# Substitutions in a nanobody against an Arcanobacterium DUF2314 protein

The target is a DUF2314 domain-containing protein from Arcanobacterium. The site considered here spans a helix, neighbouring strands and a glutamate-rich loop.

Target sequence: MTSIETTHEWELWDAEELAVQLGGFTIPTPEERAAVQPGDIVKLVFGLTEPEGEIAAERMWVIVDGMDAAGYIGTLDSDPEYITSIEAGDEVRFDASHIIEVFDEAAYEAGSGGCGGNCNCSCGK

Starting nanobody (VHH): QLQLQESGPGLVKPSETLSLTCTVSGGSISSKYYAWGWIRQPPGKGLEWIGHIYYTGSTNYNPSLENRVTISVDTSKNQFSLKLSSVTAADTAVYYCARGIAYLLGPGYFDYRGQGTLVTVSS

Predicted structure:
């Protein structure tokens, strides 16, 4: 349960709203985002609610661990550079509306020969 | 269409304060998806990032200038401004206001900028 009295340091941004605001910004189709399954790796935008530094949001990879009727449950695959209240390994709850990119393991493997079959950021960090 | 227009004096005396305003039309400076900044280009030199401001009023400045720079936002007028104090001839440059994408920001990364205005520091 999220406390309303505590201001979250960050919030997840809506991918379609972001694409509209930025123009020319391409995101996966609604069908592609809805097709995400456990084991996939997705990119989310963690927006700072009170930006103060060089950037106001971080784009980070999240490993999808599971899903339920409310959405997805995942594990943050990167340590944030600016956000302090979450770190790699922490649980992230999200839904298809937050997904700005789905990691294409086949294209990655064809190009680099890296993280075969299990693609987390520690392999290609 | 988004437009950014710089305004302010083109001539500033040494030791005085350079003051510029950027008027934003065709878009809102109250968006969390953008930051609003200033860059300059001294004659014969490359672009130099001065700083940027978020809609919240929070700022981030080039460390080499931070003790002389103030950037402010006036959301009611859809404007933001630059004040650079204690100017010298080295501050002569074309000054640009600019918009940056909040998650792609860094010195010199802006997706839109104005036409620029020459400010000359001279007695």
């Amino acid at each position: 349960m999220t406390s309303i009295e505590t201001t979250h340091e960050w919030e997840l941004w809506d991918a379609e709203e972001l694409a509209v605001q930025l123009g020319g910004f391409t995101i996966p189709t609604p069908e592609e985002r809805a097709a995400v399954q456990p084991g996939d790796i997705v990119k989310l935008v963690f927006g700072l609610t009170e930006p103060e530094g060089e950037i106001a949001a971080e784009r980070m990879w999240v490993i999808v661990d599971g899903m339920d009727a409310a959405g997805y449950i995942g594990t943050l695959d990167s340590d944030p550079e600016y956000i302090t209240s979450i770190e790699a390994g922490d649980e992230v709850r999200f839904d298809a509306s937050h997904i700005i990119e789905v990691f294409d393991e086949a294209a990655y493997e064809a190009g680099s020969g890296g993280c075969g079959g299990n693609c987390n950021c520690s392999c290609g960090k | 269409q988004l437009q950014l227009q710089e305004s302010g004096p083109g001539l500033v005396k040494p030791s005085e304060t350079l003051s510029l305003t950027c008027t934003v039309s065709g878009g809102s400076i109250s968006s969390k998806y953008y930051a609003w900044g200033w860059i300059r280009q001294p004659p014969g030199k490359g672009l130099e990032w001065i700083g940027h401001i978020y809609y919240t009023g929070s700022t981030n400045y080039n460390p080499s200038l931070e003790n002389r720079v103030t950037i402010s936002v006036d959301t009611s007028k859809n404007q933001f401004s630059l004040k650079l104090s204690s100017v010298t001839a080295a501050d002569t440059a074309v000054y640009y206001c600019a918009r940056g994408i909040a998650y792609l920001l860094g010195p010199g990364y802006f997706d839109y900028r104005g036409q620029g205005t020459l400010v000359t520091v001279s007695s």

Numbering runs sequentially along each chain, without an antibody scheme. Residues belong to the binder unless marked as the target's, and CDR1 to CDR3 are its binding loops. All structures and effects on binding come from a prediction model, with nothing measured in a laboratory.

The starting design, which the model cannot place reliably on the target, is the first running best.

## Design 1: Y to L at position 34, N to S at position 60

Predicted affinity is essentially unchanged by these CDR1 and CDR2 substitutions, and neither is kept. The binder's placement remains uncertain, leaving no contacts to interpret.

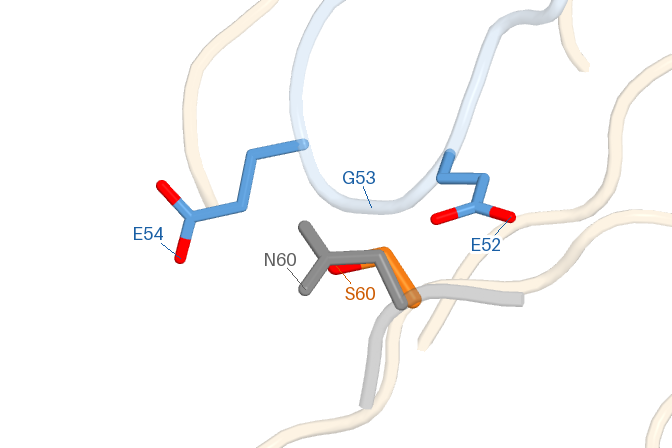
N to S at position 60 is shown with target E52, G53 and E54 (old side chain gray, new orange, target blue). Only one of the repeated predictions is pictured each time, with dashes for its possible hydrogen bonds; some don't hold up in repeat predictions, and the text doesn't count them.

## Design 2: Y to S at position 54, Y to D at position 103, L to R at position 104

Predicted affinity decreases, so the start remains the running best. Large, mostly hydrophobic side chains in CDR2 and CDR3 become polar or charged, but without a reliable pose the cause stays open.

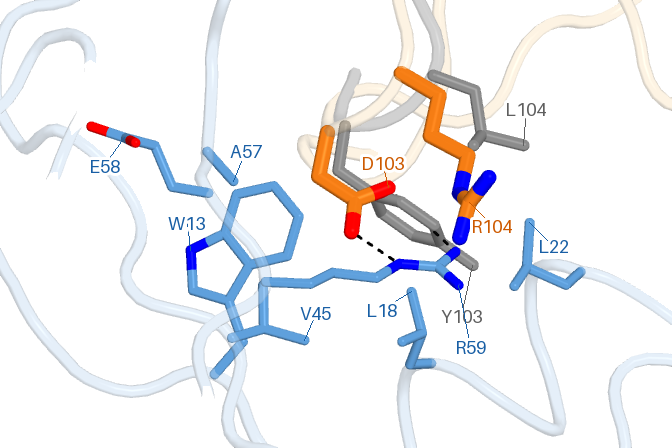
The substitutions at positions 103 and 104 appear with target L18, L22 and R59.

## Design 3: N to Y at position 60

Predicted affinity increases greatly, and this becomes the running best. The binder now takes a defined position, with Y60 of CDR2 lying against target G53 and E54. Glycine leaves its backbone exposed, plausibly offering a flat surface that a ring covers better than asparagine or serine can.

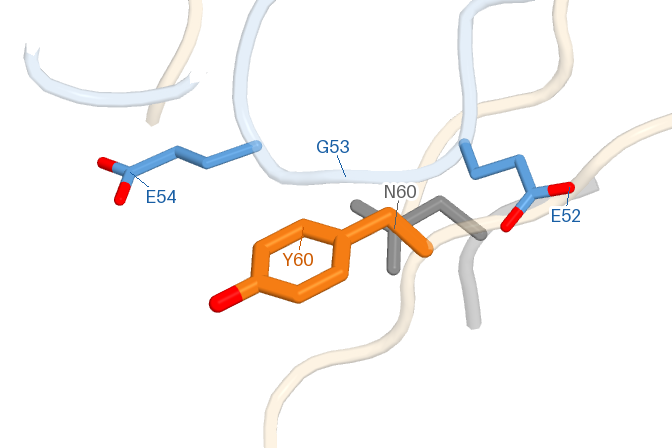
N to Y at position 60 is shown with target E52, G53 and E54.

## Design 4: Y to L at position 33

This substitution sharply decreases predicted affinity and is discarded. In CDR1, Y33 rests against target W13, E17, L18 and Q21 and hydrogen-bonds to that glutamate. With leucine the pose becomes uncertain, suggesting that hydrophobicity alone cannot replace the broad ring.

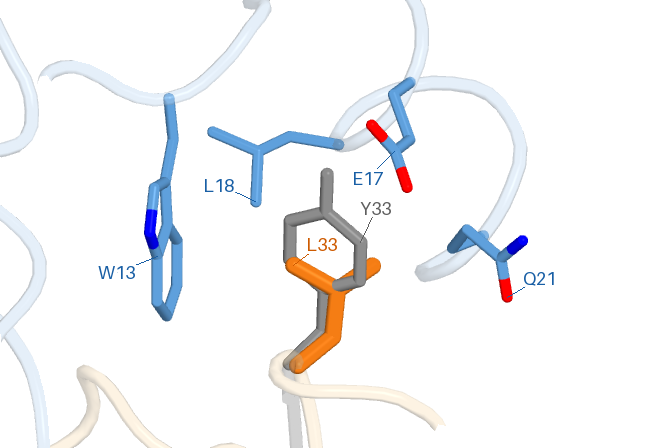
Y to L at position 33 appears with target W13, E17, L18 and Q21.

## Design 5: S to N at position 31, Y to L at position 33, L to F at position 104

Again predicted affinity decreases steeply, and nothing carries forward. S31 only grazes target Q21, as L104 does target R59. The model can no longer place the binder, which the loss of Y33 would suffice to explain.

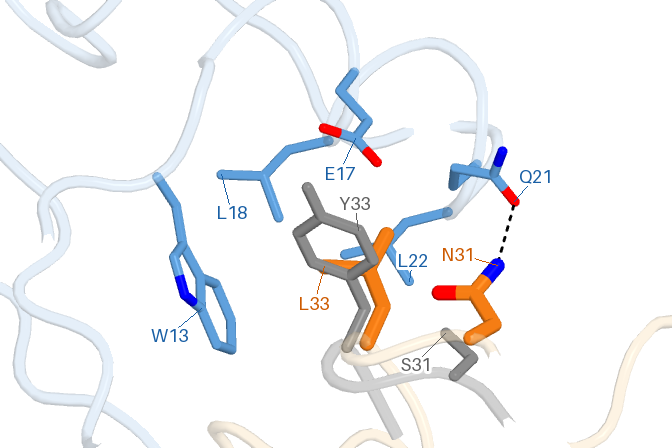
The substitutions at positions 31 and 33 are shown with target W13, E17 and Q21.

## Design 6: Y to T at position 55, L to I at position 105

The pair decreases predicted affinity and is dropped. In CDR2, T55 loses tyrosine's faint contact with target T49, while in CDR3, I105 meets target I55 as leucine does. Y54 also stops packing against target E52 and G53, so the cost may be indirect.

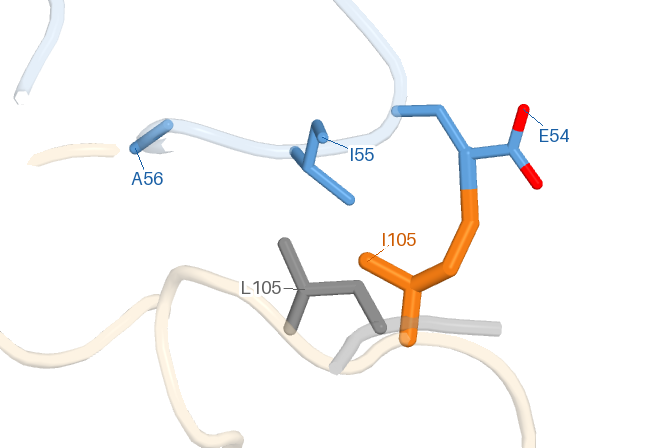
L to I at position 105 appears with target E54, I55 and A56.

## Design 7: I to L at position 29, Y to A at position 103, Y to D at position 109

Predicted affinity decreases, and the running best stands. Positions 29 and 109 make no stable target contact before or after. Y103 of CDR3 covers target L18, L22, A57 and R59, whereas alanine meets only target W13. Uncovering that largely hydrophobic patch probably outweighs a new contact between Y34 and target Q21.

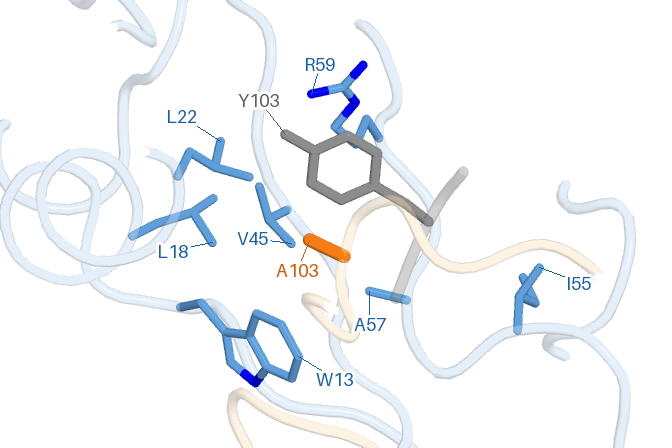
Y to A at position 103 is shown with target W13, L18, L22, A57 and R59.

## Design 8: Y to F at position 54, Y to I at position 109

Here too predicted affinity decreases, and both substitutions are dropped. F54 still lies along the target loop, but lacks tyrosine's hydrogen bonds to the backbone of target G53, E54 and I55. Position 109 stays out of steady contact, making the missing hydroxyl at position 54 the likelier cause.

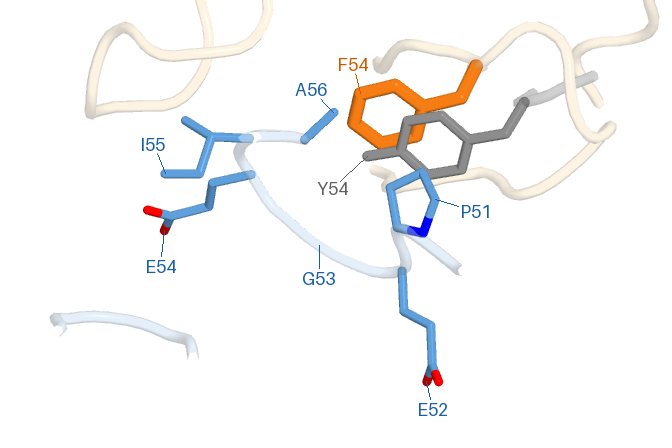
Y to F at position 54 appears with target P51 through A56.

## Design 9: Y to R at position 109

Predicted affinity holds about level, so Y109 stays. Neither side chain engages the target consistently, and adding positive charge here seems to offer little, even against an acidic protein.

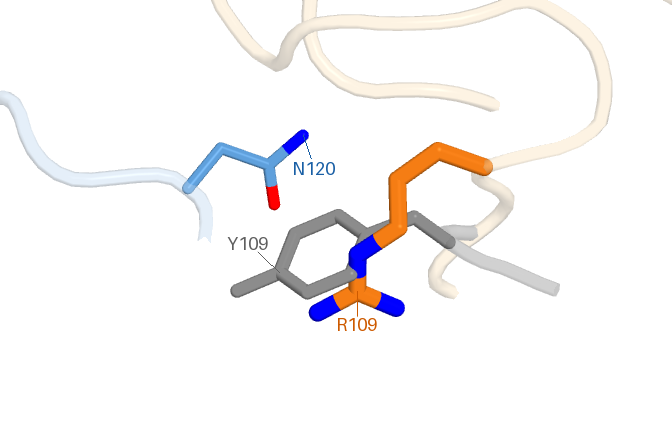
Y to R at position 109 is shown with target N120.

## Design 10: Y to R at position 33, S to N at position 58

A large decrease in predicted affinity rules this design out. In the running best, Y33 sits against the target helix and S58 of CDR2 hydrogen-bonds to the backbone of target P51. No reliable pose remains, and either substitution could contribute.

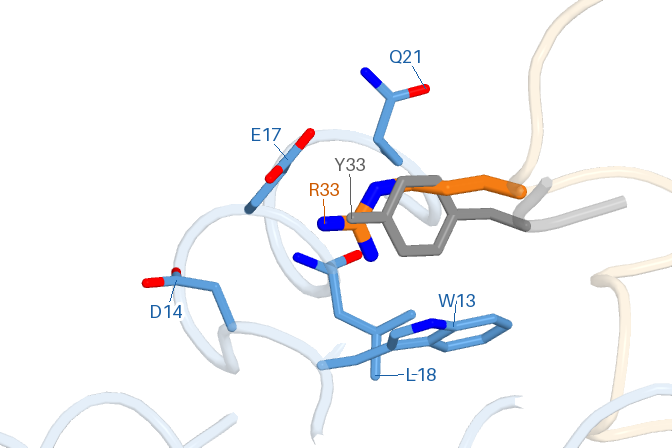
Y to R at position 33, laid onto the earlier design's pose, appears with target W13, E17 and Q21.

## Design 11: Y to R at position 33

Alone, this substitution also decreases predicted affinity greatly and is rejected. The pose is lost even with S58 intact. Arginine could in principle pair with target E17, but the surface beside target W13 and L18 appears to prefer a ring.

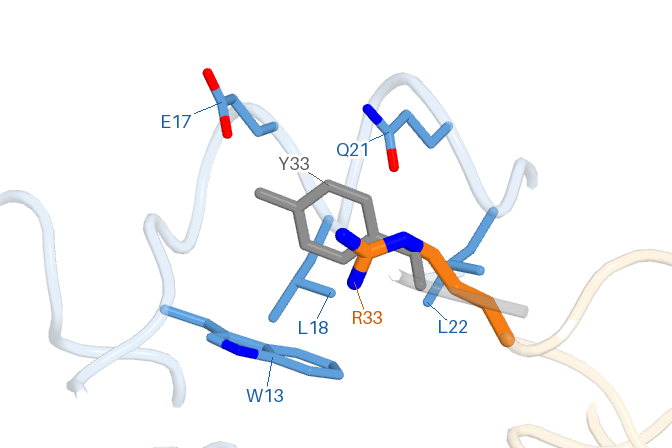
Y to R at position 33 is shown with target W13, E17, L18 and Q21.

## Design 12: I to L at position 101, A to H at position 102, L to N at position 104

Predicted affinity decreases markedly, so CDR3 stays as it is. L101 still meets target L22. H102 keeps alanine's backbone hydrogen bond to target A56 but loses target W13. H102 and N104 both gain backbone bonds to target A57, and N104 trades a light touch on target R59 for packing against target E58.

Elsewhere, Y34 and Y55 gain contacts, but Y103 leaves target L18 and L105 leaves target I55. The extra hydrogen bonds apparently fail to repay the lost hydrophobic packing.

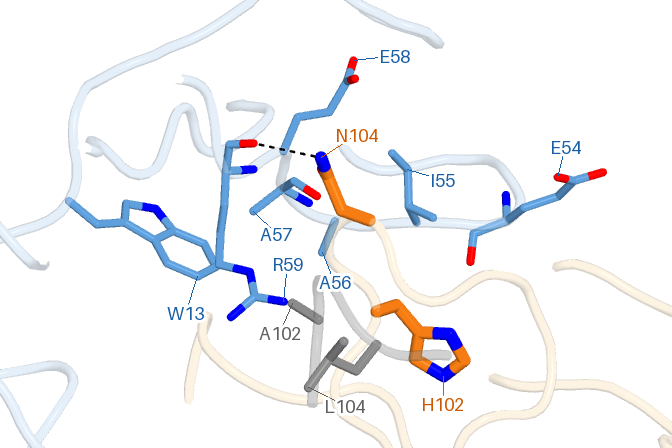
The substitutions at positions 102 and 104 appear with target W13, A56, A57 and E58.

## Design 13: S to G at position 58, Y to L at position 103

Predicted affinity increases, and both substitutions join Y60 in the running best. G58 gives up serine's hydrogen bond and only brushes target P51 and E52. L103 retains target L18, L22 and R59 and reaches target F25 in place of A57. Leucine may fit this hydrophobic patch better, although neither substitution is tested alone.

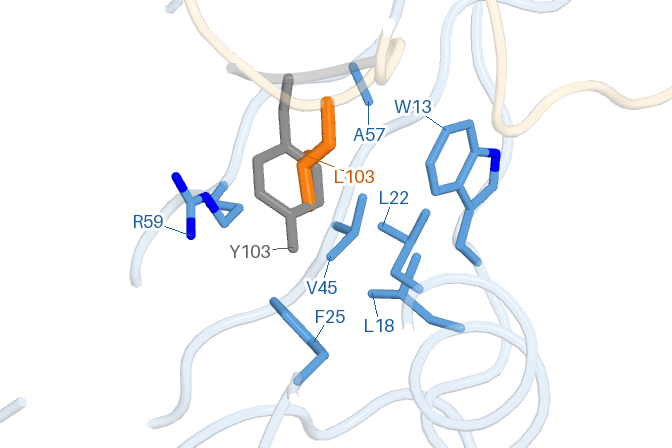
Y to L at position 103 is shown with target L18, L22, F25 and R59.

## Design 14: I to F at position 101

There is no appreciable change in predicted affinity, and I101 is retained. Either side chain rests on target L22, but with phenylalanine present, L103 loses target L22 and F25. The larger ring may simply compete for the same surface.

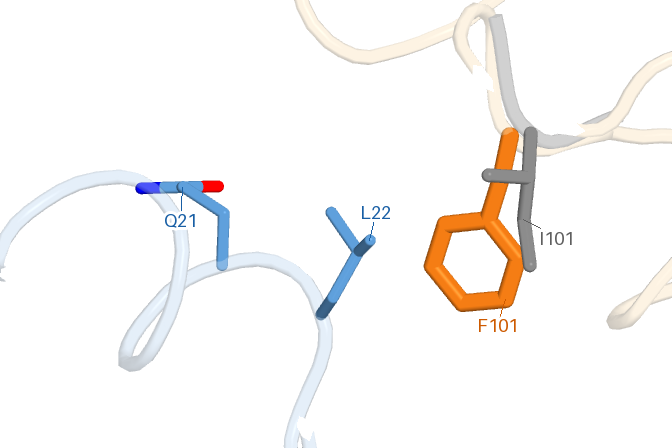
I to F at position 101 appears with target Q21 and L22.

## Design 15: Y to H at position 34, L to G at position 105, G to K at position 108

Together these increase predicted affinity, and all enter the running best. Y34's hydrogen bond to the backbone of target Q21 and its packing on target L22 fade to light touches with histidine. G105 merely skims target E54 and I55, where leucine packs against the latter. K108 finds no steady partner, and Y33 loses its hydrogen bond to target E17. These thinner contacts do not explain the gain.

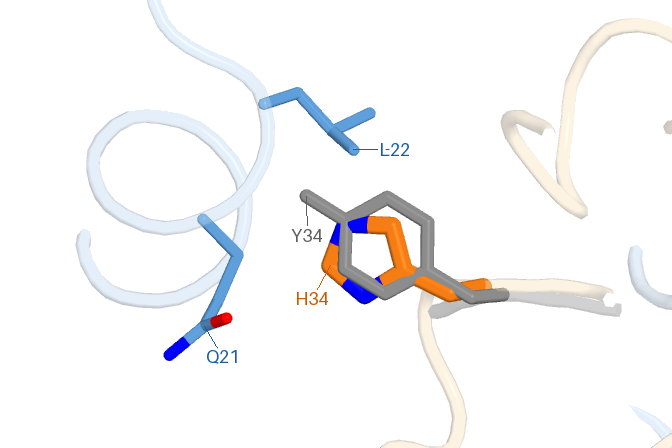
Y to H at position 34 is shown with target Q21 and L22.

## Design 16: Y to F at position 33, Y to F at position 54

Removing both hydroxyls decreases predicted affinity, so the tyrosines stay. F33 preserves the packing of Y33. F54 keeps target P51 and A56, but loses packing on target E52 and G53 and the hydrogen bonds to the backbone of target G53 and E54. As in design 8, position 54 is the likely cause, though it is never changed alone.

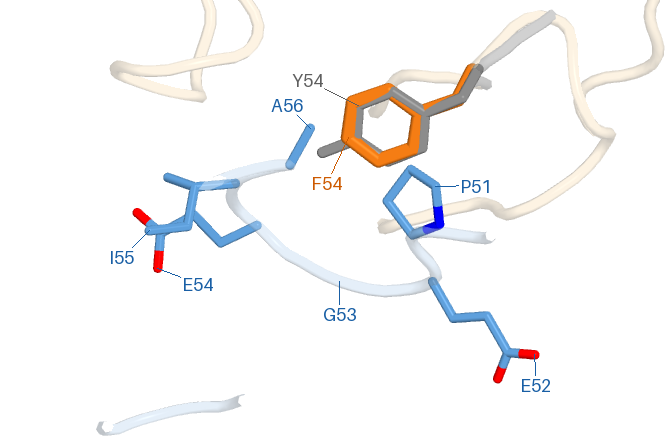
Y to F at position 54 appears with target P51 through A56.

## The overall best design

Design 15 is the best, with a confidently modelled interface and predicted affinity far above the start. Its new residues are H34, G58, Y60, L103, G105 and K108.

Final sequence: QLQLQESGPGLVKPSETLSLTCTVSGGSISSKYHAWGWIRQPPGKGLEWIGHIYYTGGTYYNPSLENRVTISVDTSKNQFSLKLSSVTAADTAVYYCARGIALLGGPKYFDYRGQGTLVTVSS

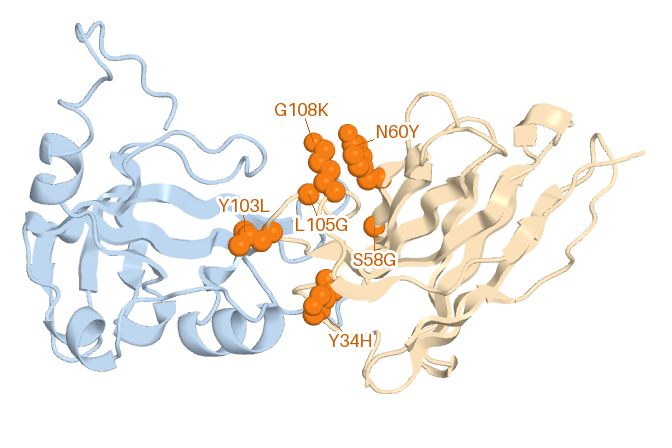
The final complex shows the target in pale blue and the binder in pale orange, with substituted side chains as orange spheres.

## What this target wants from a binder

Along the target loop, the predictions favor tyrosine at position 60 for packing and at position 54 for hydrogen bonds to the backbone. H52 adds a bond to the backbone of target G53.

Against the target helix and W13, they favor an aromatic ring at position 33, beside a salt bridge from K32 to target E11. In CDR3 they favor modest hydrophobic side chains: I101 on target L22 and L103 on target F25, A57 and R59, with A102 pairing backbone to backbone with target A56.

The predictions argue against leucine or arginine at position 33 and, less directly, against removing the hydroxyl at position 54 or shrinking position 103 to alanine. Extra bulk at position 101 and positive charge at position 109 bring no predicted benefit.